Mutating a minibinder against Avd

The target was the diversity-generating retroelement protein Avd, from Chloroflexota.

Target sequence: MQESPIFTRTYDLLRWLLAATRKFPREQRFVLAARVQDAAFDVQAAITAAAQDRSHTAEHLVAADVALALLRKHLLLCHDMALLSADQYRHASELTAEVGRLLGTWRKRAGGES

Starting binder sequence: MIEEIIEEIEEALEEEDPEAIKEFLEEFIEEGKGEIVADILIENGIEHPEEFLDILKEVLEDIDDGPEYMARLAKKMLEFLLLILKKSQ

Folding the sequences together gives this model.
């Protein structure tokens, strides 16, 4: 598994979420949208750190997995509050699932190497 | 020049005042540096960098409405750009 696919999929997720949450009503834009955006950037930052800080890769991958789990929780809340349509929530779920699958593969390899 | 853009972003990331971030973004966009960065993003396999940069412009448009939040969001976006720009070096 090359690290490039996870960076690409994480960028796709981030770009899509930034665009979707910018369309939230103004009141939600500075509260719930912000939480979604923060969690998405935390995923990207942790994945980047896992690649660059190789002596602590496993710790960074755990952080990425935690951030992804929090992102999913925020997305579910956005859907429950009708800020995301059913189709949007499904698409966001597909994007997070792909990142999660790549993360899981990397974590198994990193755990075996440490 | 890409090294100069990198240094300017690094300086902006050290700023704590949302007004300073706003001024940085205004100059960054007005001077056409977004287009230069977009070309580099494409060379590094980033798809649709124009959408990312359009969002940054929208953040600037809204920054007065939520300066602390919007400046923080902008800095996170700038950190991502910085990562790619440094990788291209």
């Amino acid at each position: 598994m090359q690290e490039s696919p996870i960076f690409t999929r994480t960028y796709d997720l981030l770009r899509w979420l930034l665009a979707a949450t910018r369309k939230f009503p103004r009141e939600q834009r500075f509260v719930l949208a912000a939480r979604v955006q923060d969690a998405a950037f935390d995923v990207q930052a942790a994945i980047t750190a896992a690649a660059q800080d190789r002596s602590h890769t496993a710790e960074h991958l755990v952080a990425a997995d935690v951030a992804l789990a929090l992102l999913r929780k925020h997305l579910l809340l956005c859907h429950d509050m009708a800020l995301l349509s059913a189709d949007q929530y499904r698409h966001a779920s597909e994007l997070t699932a792909e990142v999660g699958r790549l993360l899981g593969t990397w974590r198994k390899r990193a755990g075996g190497e440490s | 020049m890409i090294e100069e853009i990198i240094e300017e972003i690094e300086e902006a990331l050290e700023e704590e005042d949302p007004e300073a971030i706003k001024e940085f973004l205004e100059e960054f966009i007005e001077e056409g540096k977004g287009e230069i960065v977009a070309d580099i993003l494409i060379e590094n396999g980033i798809e649709h960098p124009e959408e990312f940069l359009d969002i940054l412009k929208e953040v600037l448009e809204d920054i007065d409405d939520g300066p602390e939040y919007m400046a923080r969001l902008a800095k996170k976006m700038l950190e991502f750009l910085l990562l790619i720009l440094k990788k291209s070096q």

All structures and binding effects described here were predicted by computation, not measured in a laboratory.

1. The first step made Pro49Leu and Ile55Trp in binder helix 4. Pro49 only grazed target Tyr11, while Ile55 rested against target Leu18 and Ala19. After these mutations, the binder was predicted to bind more loosely, and the starting design remained the incumbent, the best so far. The variant could not be placed reliably on the target. Tryptophan may have been too bulky, or removing proline may have altered the start of the helix.

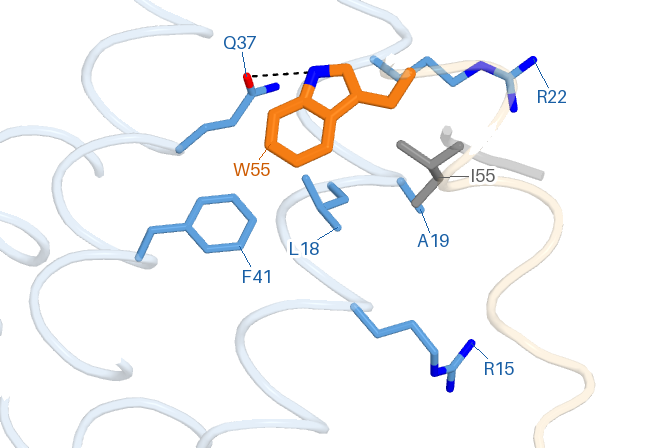
Ile55Trp near target Leu18 and Ala19, with the old side chain gray, the new one orange and target residues blue. In every panel, a dashed line is a polar contact in that particular model; some don't hold up in repeat predictions, and the text doesn't count them.

2. Glu58Asp shortened a helix 4 side chain that formed a salt bridge with target Arg22, and Leu73Gln replaced a helix 5 leucine lying against target Gln37 and Phe41. With this pair, the binder ranked far below the incumbent in predicted binding. No dependable pose emerged. Aspartate has less reach than glutamate, and glutamine is costly to bury without hydrogen-bond partners, so either could have been responsible.

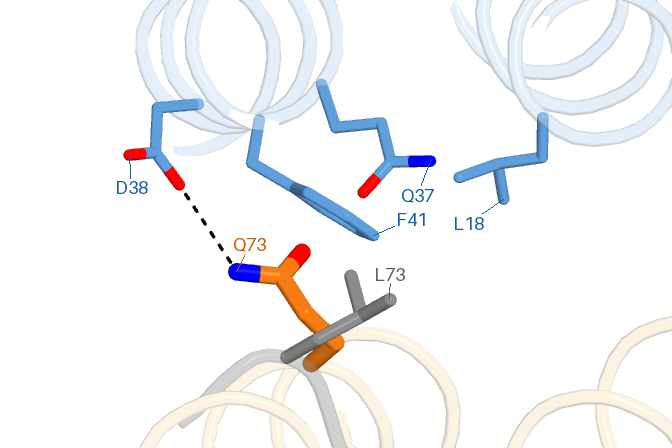
Leu73Gln with target Leu18, Gln37, Asp38 and Phe41.

3. His48Ser came with Asp64Glu. In a binder loop, His48 leaned on target Arg15 and made a backbone hydrogen bond to target Tyr11; Asp64, in helix 4, had no consistent partner. Versus the incumbent, the variant was computed to bind worse. Its position on the target was uncertain, but serine may have been too small to cover the arginine as the histidine ring had.

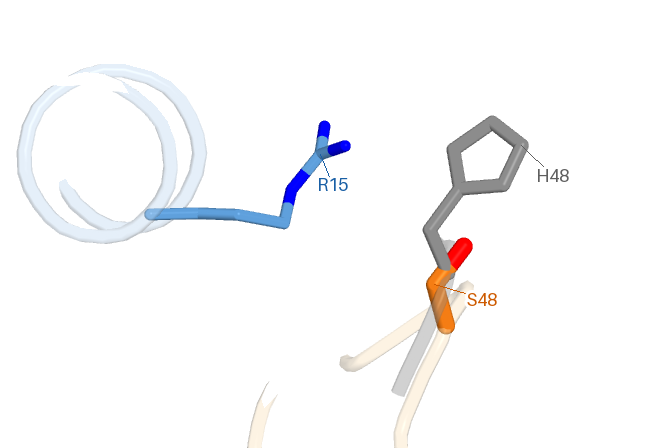
His48Ser beside target Arg15.

4. Phe52Asp and Met77Phe changed two hydrophobic positions. Phe52, in helix 4, touched target Tyr11 and Leu18, and Met77, in helix 5, touched target Phe41. Once both were made, binding was expected to fall far below the incumbent's. There was no trustworthy complex to inspect. A carboxylate against a nonpolar surface was a plausible cause, though replacing flexible methionine with a rigid ring could also have hurt.

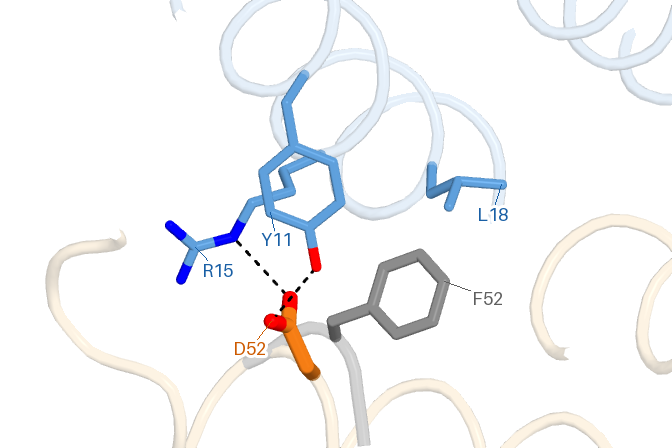
Phe52Asp with target Tyr11, Arg15 and Leu18.

5. Glu58Leu removed the charge that paired with target Arg22, while Met77Tyr replaced the methionine against target Phe41. For this pair, the predicted outcome was a large loss of affinity. The binding geometry was left unresolved. Both aromatic replacements of binder Met77 had now fared badly, as had both replacements of Glu58, but each came with another mutation that could explain the loss.

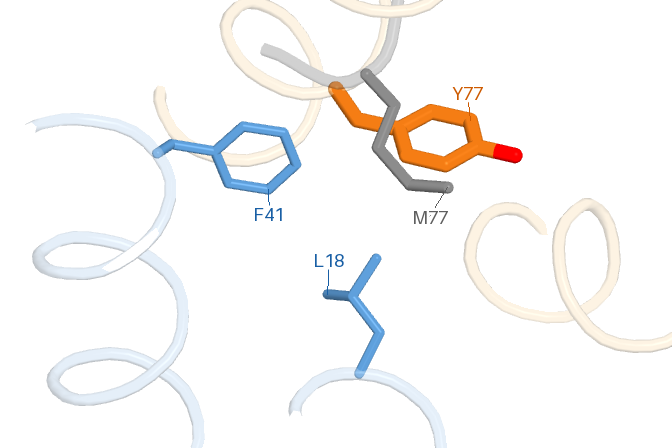
Met77Tyr near target Leu18 and Phe41.

6. Ile55Phe and Asp65Val both fell in binder helix 4, where Ile55 met target Leu18 and Ala19, and Asp65 lay along target Arg26 in a salt bridge. Should both be made, the prediction ran, recognition of the target would deteriorate sharply. No convincing pose was found. Valine could not pair with the arginine's charge, and phenylalanine may have fitted poorly where isoleucine had sat.

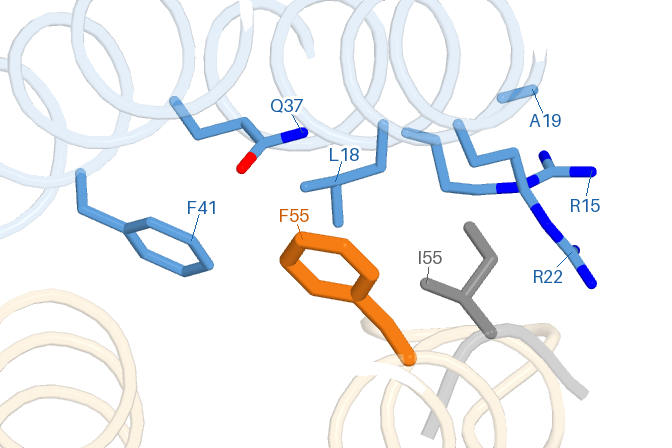
Ile55Phe with target Leu18, Ala19, Arg22 and nearby residues.

7. Ile46Leu altered a binder loop residue touching target Tyr11, and Arg72His altered a helix 5 residue salt-bridged to target Asp38. After these mutations, the binder was predicted to bind much more tightly, and it became the incumbent. Leu46 reached target Phe7 as well as Tyr11, His72 hydrogen-bonded to target Asp38, and binder Lys87 gained a salt bridge to target Glu3. Leucine branches farther from the backbone than isoleucine, which may have suited the aromatic patch, although neither mutation was tested alone.

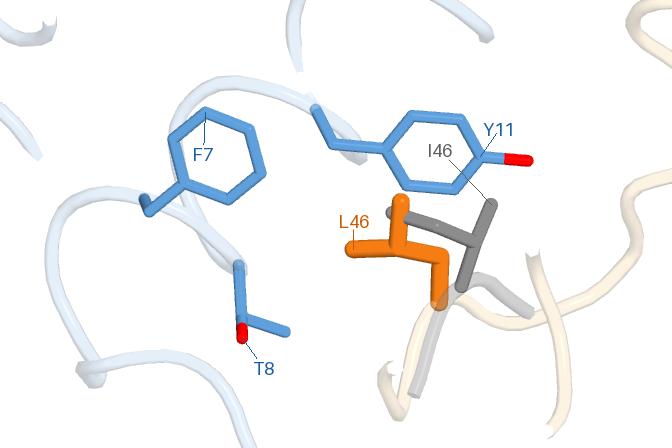
Ile46Leu with target Phe7, Thr8 and Tyr11.

8. Leu41Met and Glu47Lys were added to that design. Leu41, in helix 3, had no stable target contact, while the loop residue Glu47 made backbone hydrogen bonds to target Tyr11 and Arg15. With these mutations, the binder ranked above the incumbent in predicted binding, and both were carried forward. Met41 now touched target Tyr11, and Lys47 kept the backbone bonds. The extra packing may have helped, as may the charge reversal, since Glu47 had sat near target Asp12 in the starting complex.

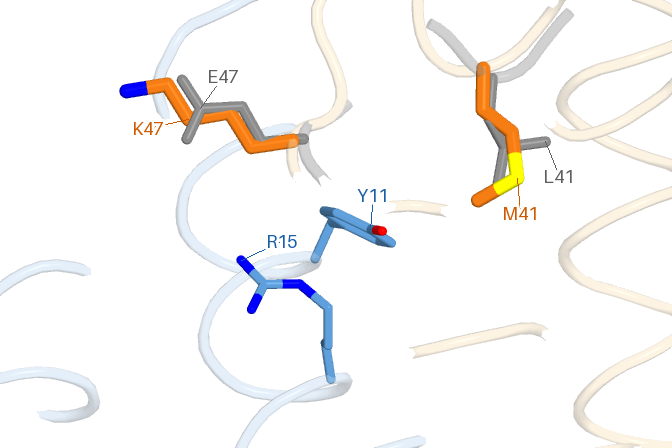
Glu47Lys and Leu41Met with target Tyr11 and Arg15.

9. Phe52Val shrank the side chain against target Tyr11 and Leu18, and Asp62Trp replaced a helix 4 salt-bridge partner of target Arg22. Versus the incumbent, this variant was modelled as binding worse. Val52 touched target Tyr11 and Arg15 but not Leu18, while Trp62 lay on target Arg26, Arg29 and Phe30. Binder Asp54 and Glu58 formed new salt bridges, but packing was lost elsewhere, including on target Ala19 and Phe7. The new contacts apparently did not repay those given up.

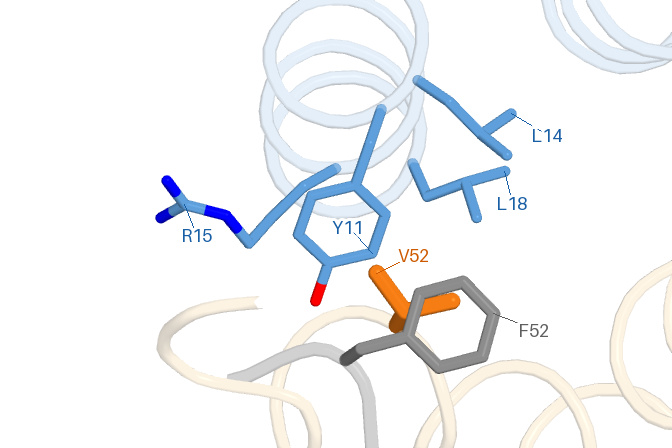
Phe52Val with target Tyr11, Leu14, Arg15 and Leu18.

10. Asn44Tyr changed a helix 3 residue that skimmed the target's first three residues, and Leu46Trp changed the loop leucine, by now against target Phe7, Thr8 and Tyr11. Once these were introduced, binding was expected to drop steeply relative to the incumbent. Tyr44 touched target Met1, and Trp46 added target Glu3 to the leucine's contacts. However, binder Phe80, Leu83 and Ile84 all lost target Phe7, suggesting that the added bulk disturbed the packing of helix 5.

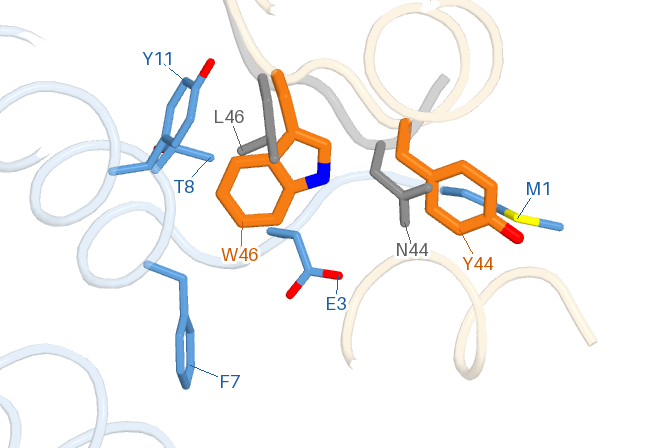
Leu46Trp and Asn44Tyr with target Met1, Glu3, Phe7 and Tyr11.

11. Leu46Phe again replaced the leucine against target Phe7, Thr8 and Tyr11, and Gly66Asp replaced a loop glycine that brushed target Phe30. Here the predicted outcome was a loss of affinity. Phe46 touched target Glu3, Thr8 and Tyr11 but not Phe7, which binder Phe80 and Leu83 also lost. Asp66 hardly reached target Arg26 and Arg29, and binder Asp65 stopped packing against Arg26. Poorer coverage of target Phe7 was again a likely contributor.

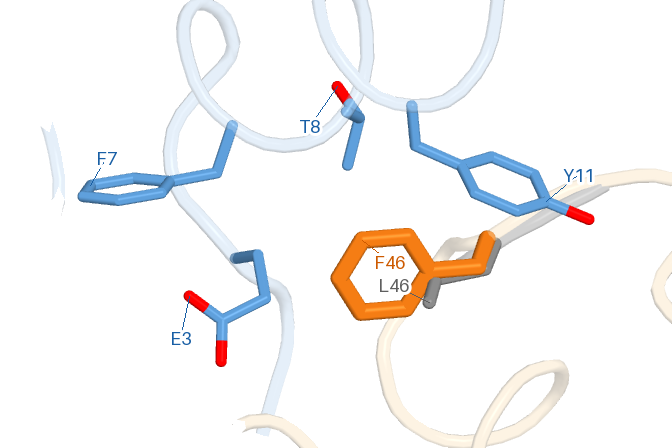
Leu46Phe with target Glu3, Phe7, Thr8 and Tyr11.

12. Asp62Gln neutralized the binder's partner for target Arg22, and Gly66Ile enlarged the glycine at the edge of target Phe30. Were both made, recognition of the target was predicted to deteriorate. Gln62 hydrogen-bonded to target Arg29 instead, and Ile66 lay against target Arg26, while binder Asp65 lost its packing there. A neutral hydrogen bond may have been a poor exchange for the salt bridge, or the loop may have needed glycine's flexibility.

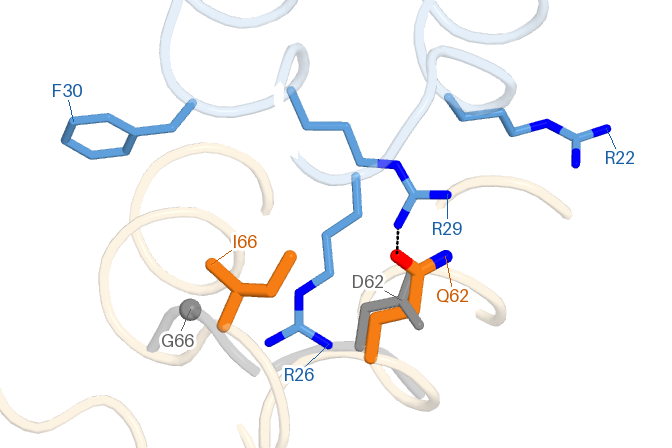
Asp62Gln and Gly66Ile with target Arg22, Arg26, Arg29 and Phe30.

13. Leu46Val shortened the side chain on target Phe7, Thr8 and Tyr11, and Met77Gln made the one on target Phe41 polar. After these mutations, the binder was expected to bind far more loosely than the incumbent. Its pose was too uncertain to read contacts from. Valine may have fallen short of the aromatic patch, and glutamine, though similar to methionine in length, probably made a poorer neighbor for a phenyl ring.

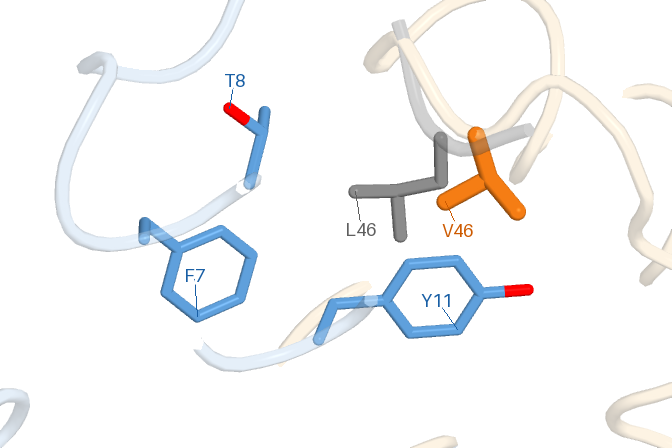
Leu46Val laid onto the earlier design's pose, with target Phe7, Thr8 and Tyr11.

14. Ile55Phe was paired this time with Met70Tyr. In the incumbent, Ile55 contacted target Leu18, Ala19 and Arg22, and Met70, in helix 5, contacted target Phe30. With this pair, the binder ranked below the incumbent in computed binding. Phe55 lost target Ala19, and Tyr70 only grazed target Arg29 and Phe30. Binder Glu58 came against target Arg22, but the Asp62 salt bridge broke, and binder Phe80 and Leu83 left target Phe7. The larger rings may have shifted the whole binder.

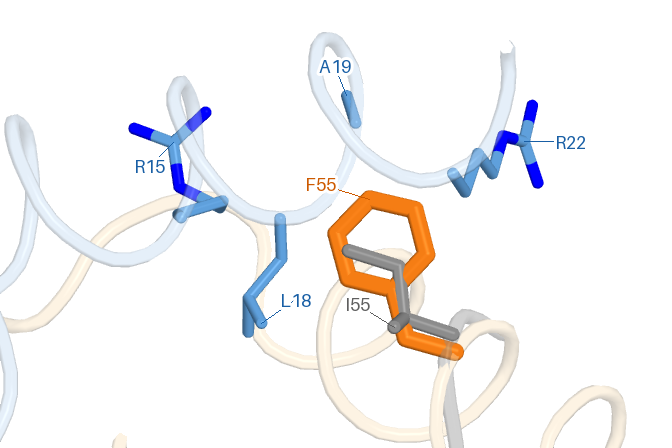
Ile55Phe with target Arg15, Leu18, Ala19 and Arg22.

15. Gly45Met, in a binder loop, and Val59Trp, in helix 4, enlarged residues that scarcely touched target Thr8 and Arg22, respectively. Versus the incumbent, the variant was predicted to bind far worse. No reliable arrangement of the complex emerged. Light contact need not mean spare room: tryptophan may have crowded its neighbors, and the loop may have relied on a backbone shape that glycine adopts most easily.

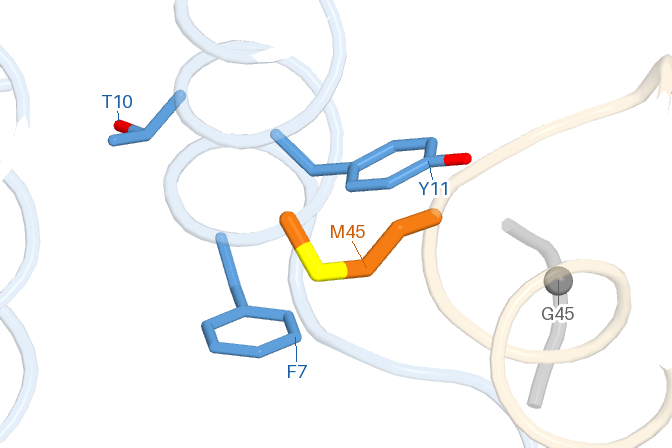
Gly45Met laid onto the earlier design's pose, with target Phe7, Thr10 and Tyr11.

16. Asn44Glu placed an acid where asparagine had skimmed the target's N-terminus. Tyr69Thr removed a helix 5 ring that lay on target Phe30 and Ala34 and hydrogen-bonded to target Gln37. Once both were made, binding was expected to stay about level with the incumbent, which was retained. Glu44 sat near the like charge of target Glu3, and Thr69 kept only target Phe30. These contacts did not explain the unchanged outcome.

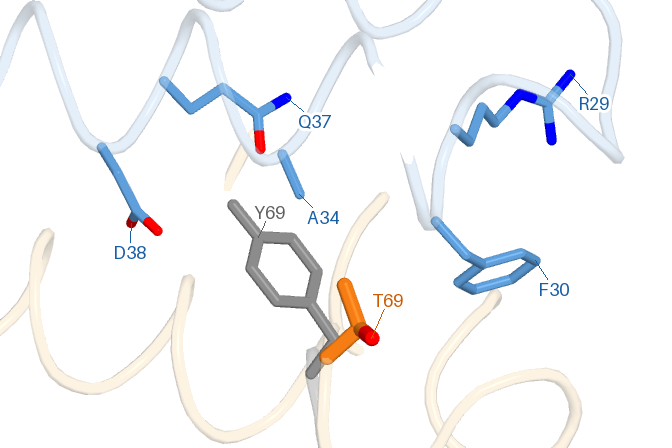
Tyr69Thr with target Phe30, Ala34, Gln37 and nearby residues.

17. Pro49Val replaced the proline that brushed target Tyr11, and Ile55Phe replaced the isoleucine on target Leu18, Ala19 and Arg22. For this step, the predicted outcome was a large loss of affinity. Val49 still only brushed Tyr11, while Phe55 kept the isoleucine's partners and added target Arg15. Binder Lys76 gained a salt bridge to target Asp42, and binder Asp65 lost its packing on target Arg26. The contacts did not account for so large a drop.

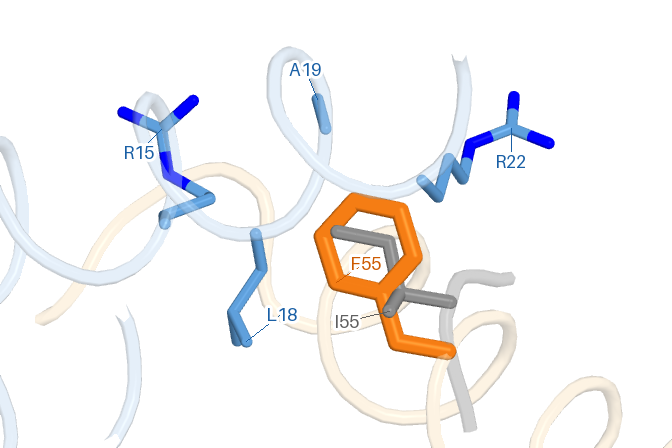
Ile55Phe beside target Arg15, Leu18, Ala19 and Arg22.

18. Glu43Trp changed a helix 3 residue with no lasting target contact, and Lys87Asn changed the helix 5 lysine salt-bridged to target Glu3. Should both be made, recognition was predicted to continue essentially unaltered, so the incumbent stayed. Trp43 found no regular partner either, and Asn87 touched target Met1. The salt bridge may have been worth little, as is common for charge pairs near a flexible chain end.

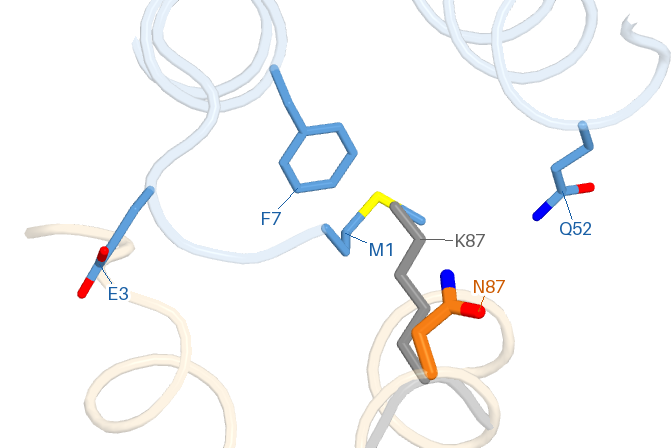
Lys87Asn with target Met1, Glu3, Phe7 and Gln52.

19. His48Glu replaced the loop histidine that leaned on target Arg15 and made a backbone hydrogen bond to target Tyr11, and Leu73Gln replaced the leucine against target Gln37. After these mutations, the binder was predicted to bind more loosely than the incumbent. Glu48 still touched Arg15, but formed no salt bridge and lost the backbone bond. Gln73 made only glancing contact with target Leu18, Arg22 and Gln37. Either weakened site could have accounted for the decline.

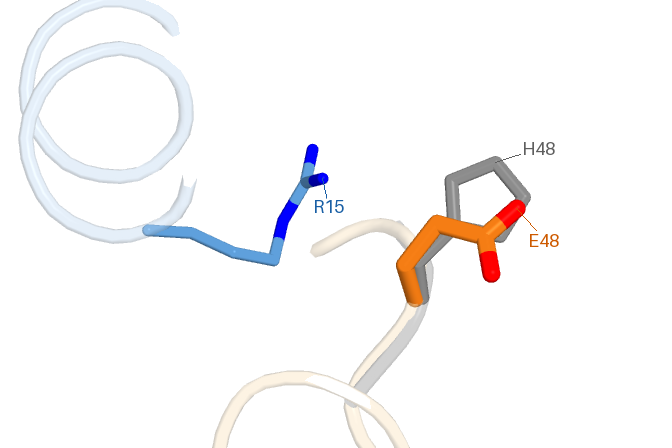
His48Glu beside target Arg15.

The best design overall was the incumbent from step 8, carrying Leu41Met, Ile46Leu, Glu47Lys and Arg72His. It was predicted to bind far better than the starting design, with a confidently modelled interface.

Final binder sequence: MIEEIIEEIEEALEEEDPEAIKEFLEEFIEEGKGEIVADIMIENGLKHPEEFLDILKEVLEDIDDGPEYMAHLAKKMLEFLLLILKKSQ

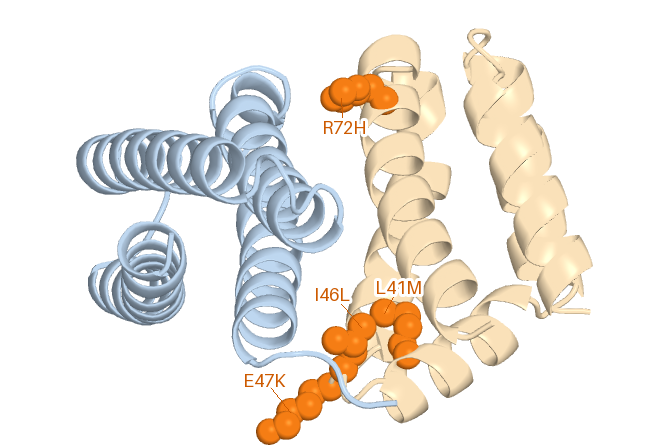
The whole final complex, with the target pale blue, the binder pale orange and the side chains that differ from the start as orange spheres.

Against this target, the predictions favored closely fitted hydrophobic side chains around target Phe7 and Tyr11. Binder Leu46 touched both; Met41, Phe52 and Phe80 also met Tyr11, and Phe80, Leu83 and Ile84 covered Phe7. Variants with valine, phenylalanine or tryptophan in place of Leu46 all fell behind. The favored binder loop also made backbone hydrogen bonds at Lys47 and His48, with nearby Glu51 pairing with target Arg15.

Farther along, the predictions favored nonaromatic, hydrophobic binder residues: Ile55 against target Leu18 and Ala19, Met70 against Phe30, Leu73 against Gln37 and Met77 against Phe41. They also favored keeping the binder's acids Asp62 and Asp65 opposite target Arg22 and Arg26, while the best design met target Asp38 with a hydrogen bond from His72. Binder Tyr69 and Lys87 appeared more replaceable.

Because mutations always came in pairs, these preferences were inferences about individual positions. Taken together, the predictions argued against aromatic rings at binder positions 46, 55 and 77, polar groups at 52, 73 and 77, replacing Gly45, Pro49 or Gly66, and gaining new contacts at the expense of the packing around target Phe7.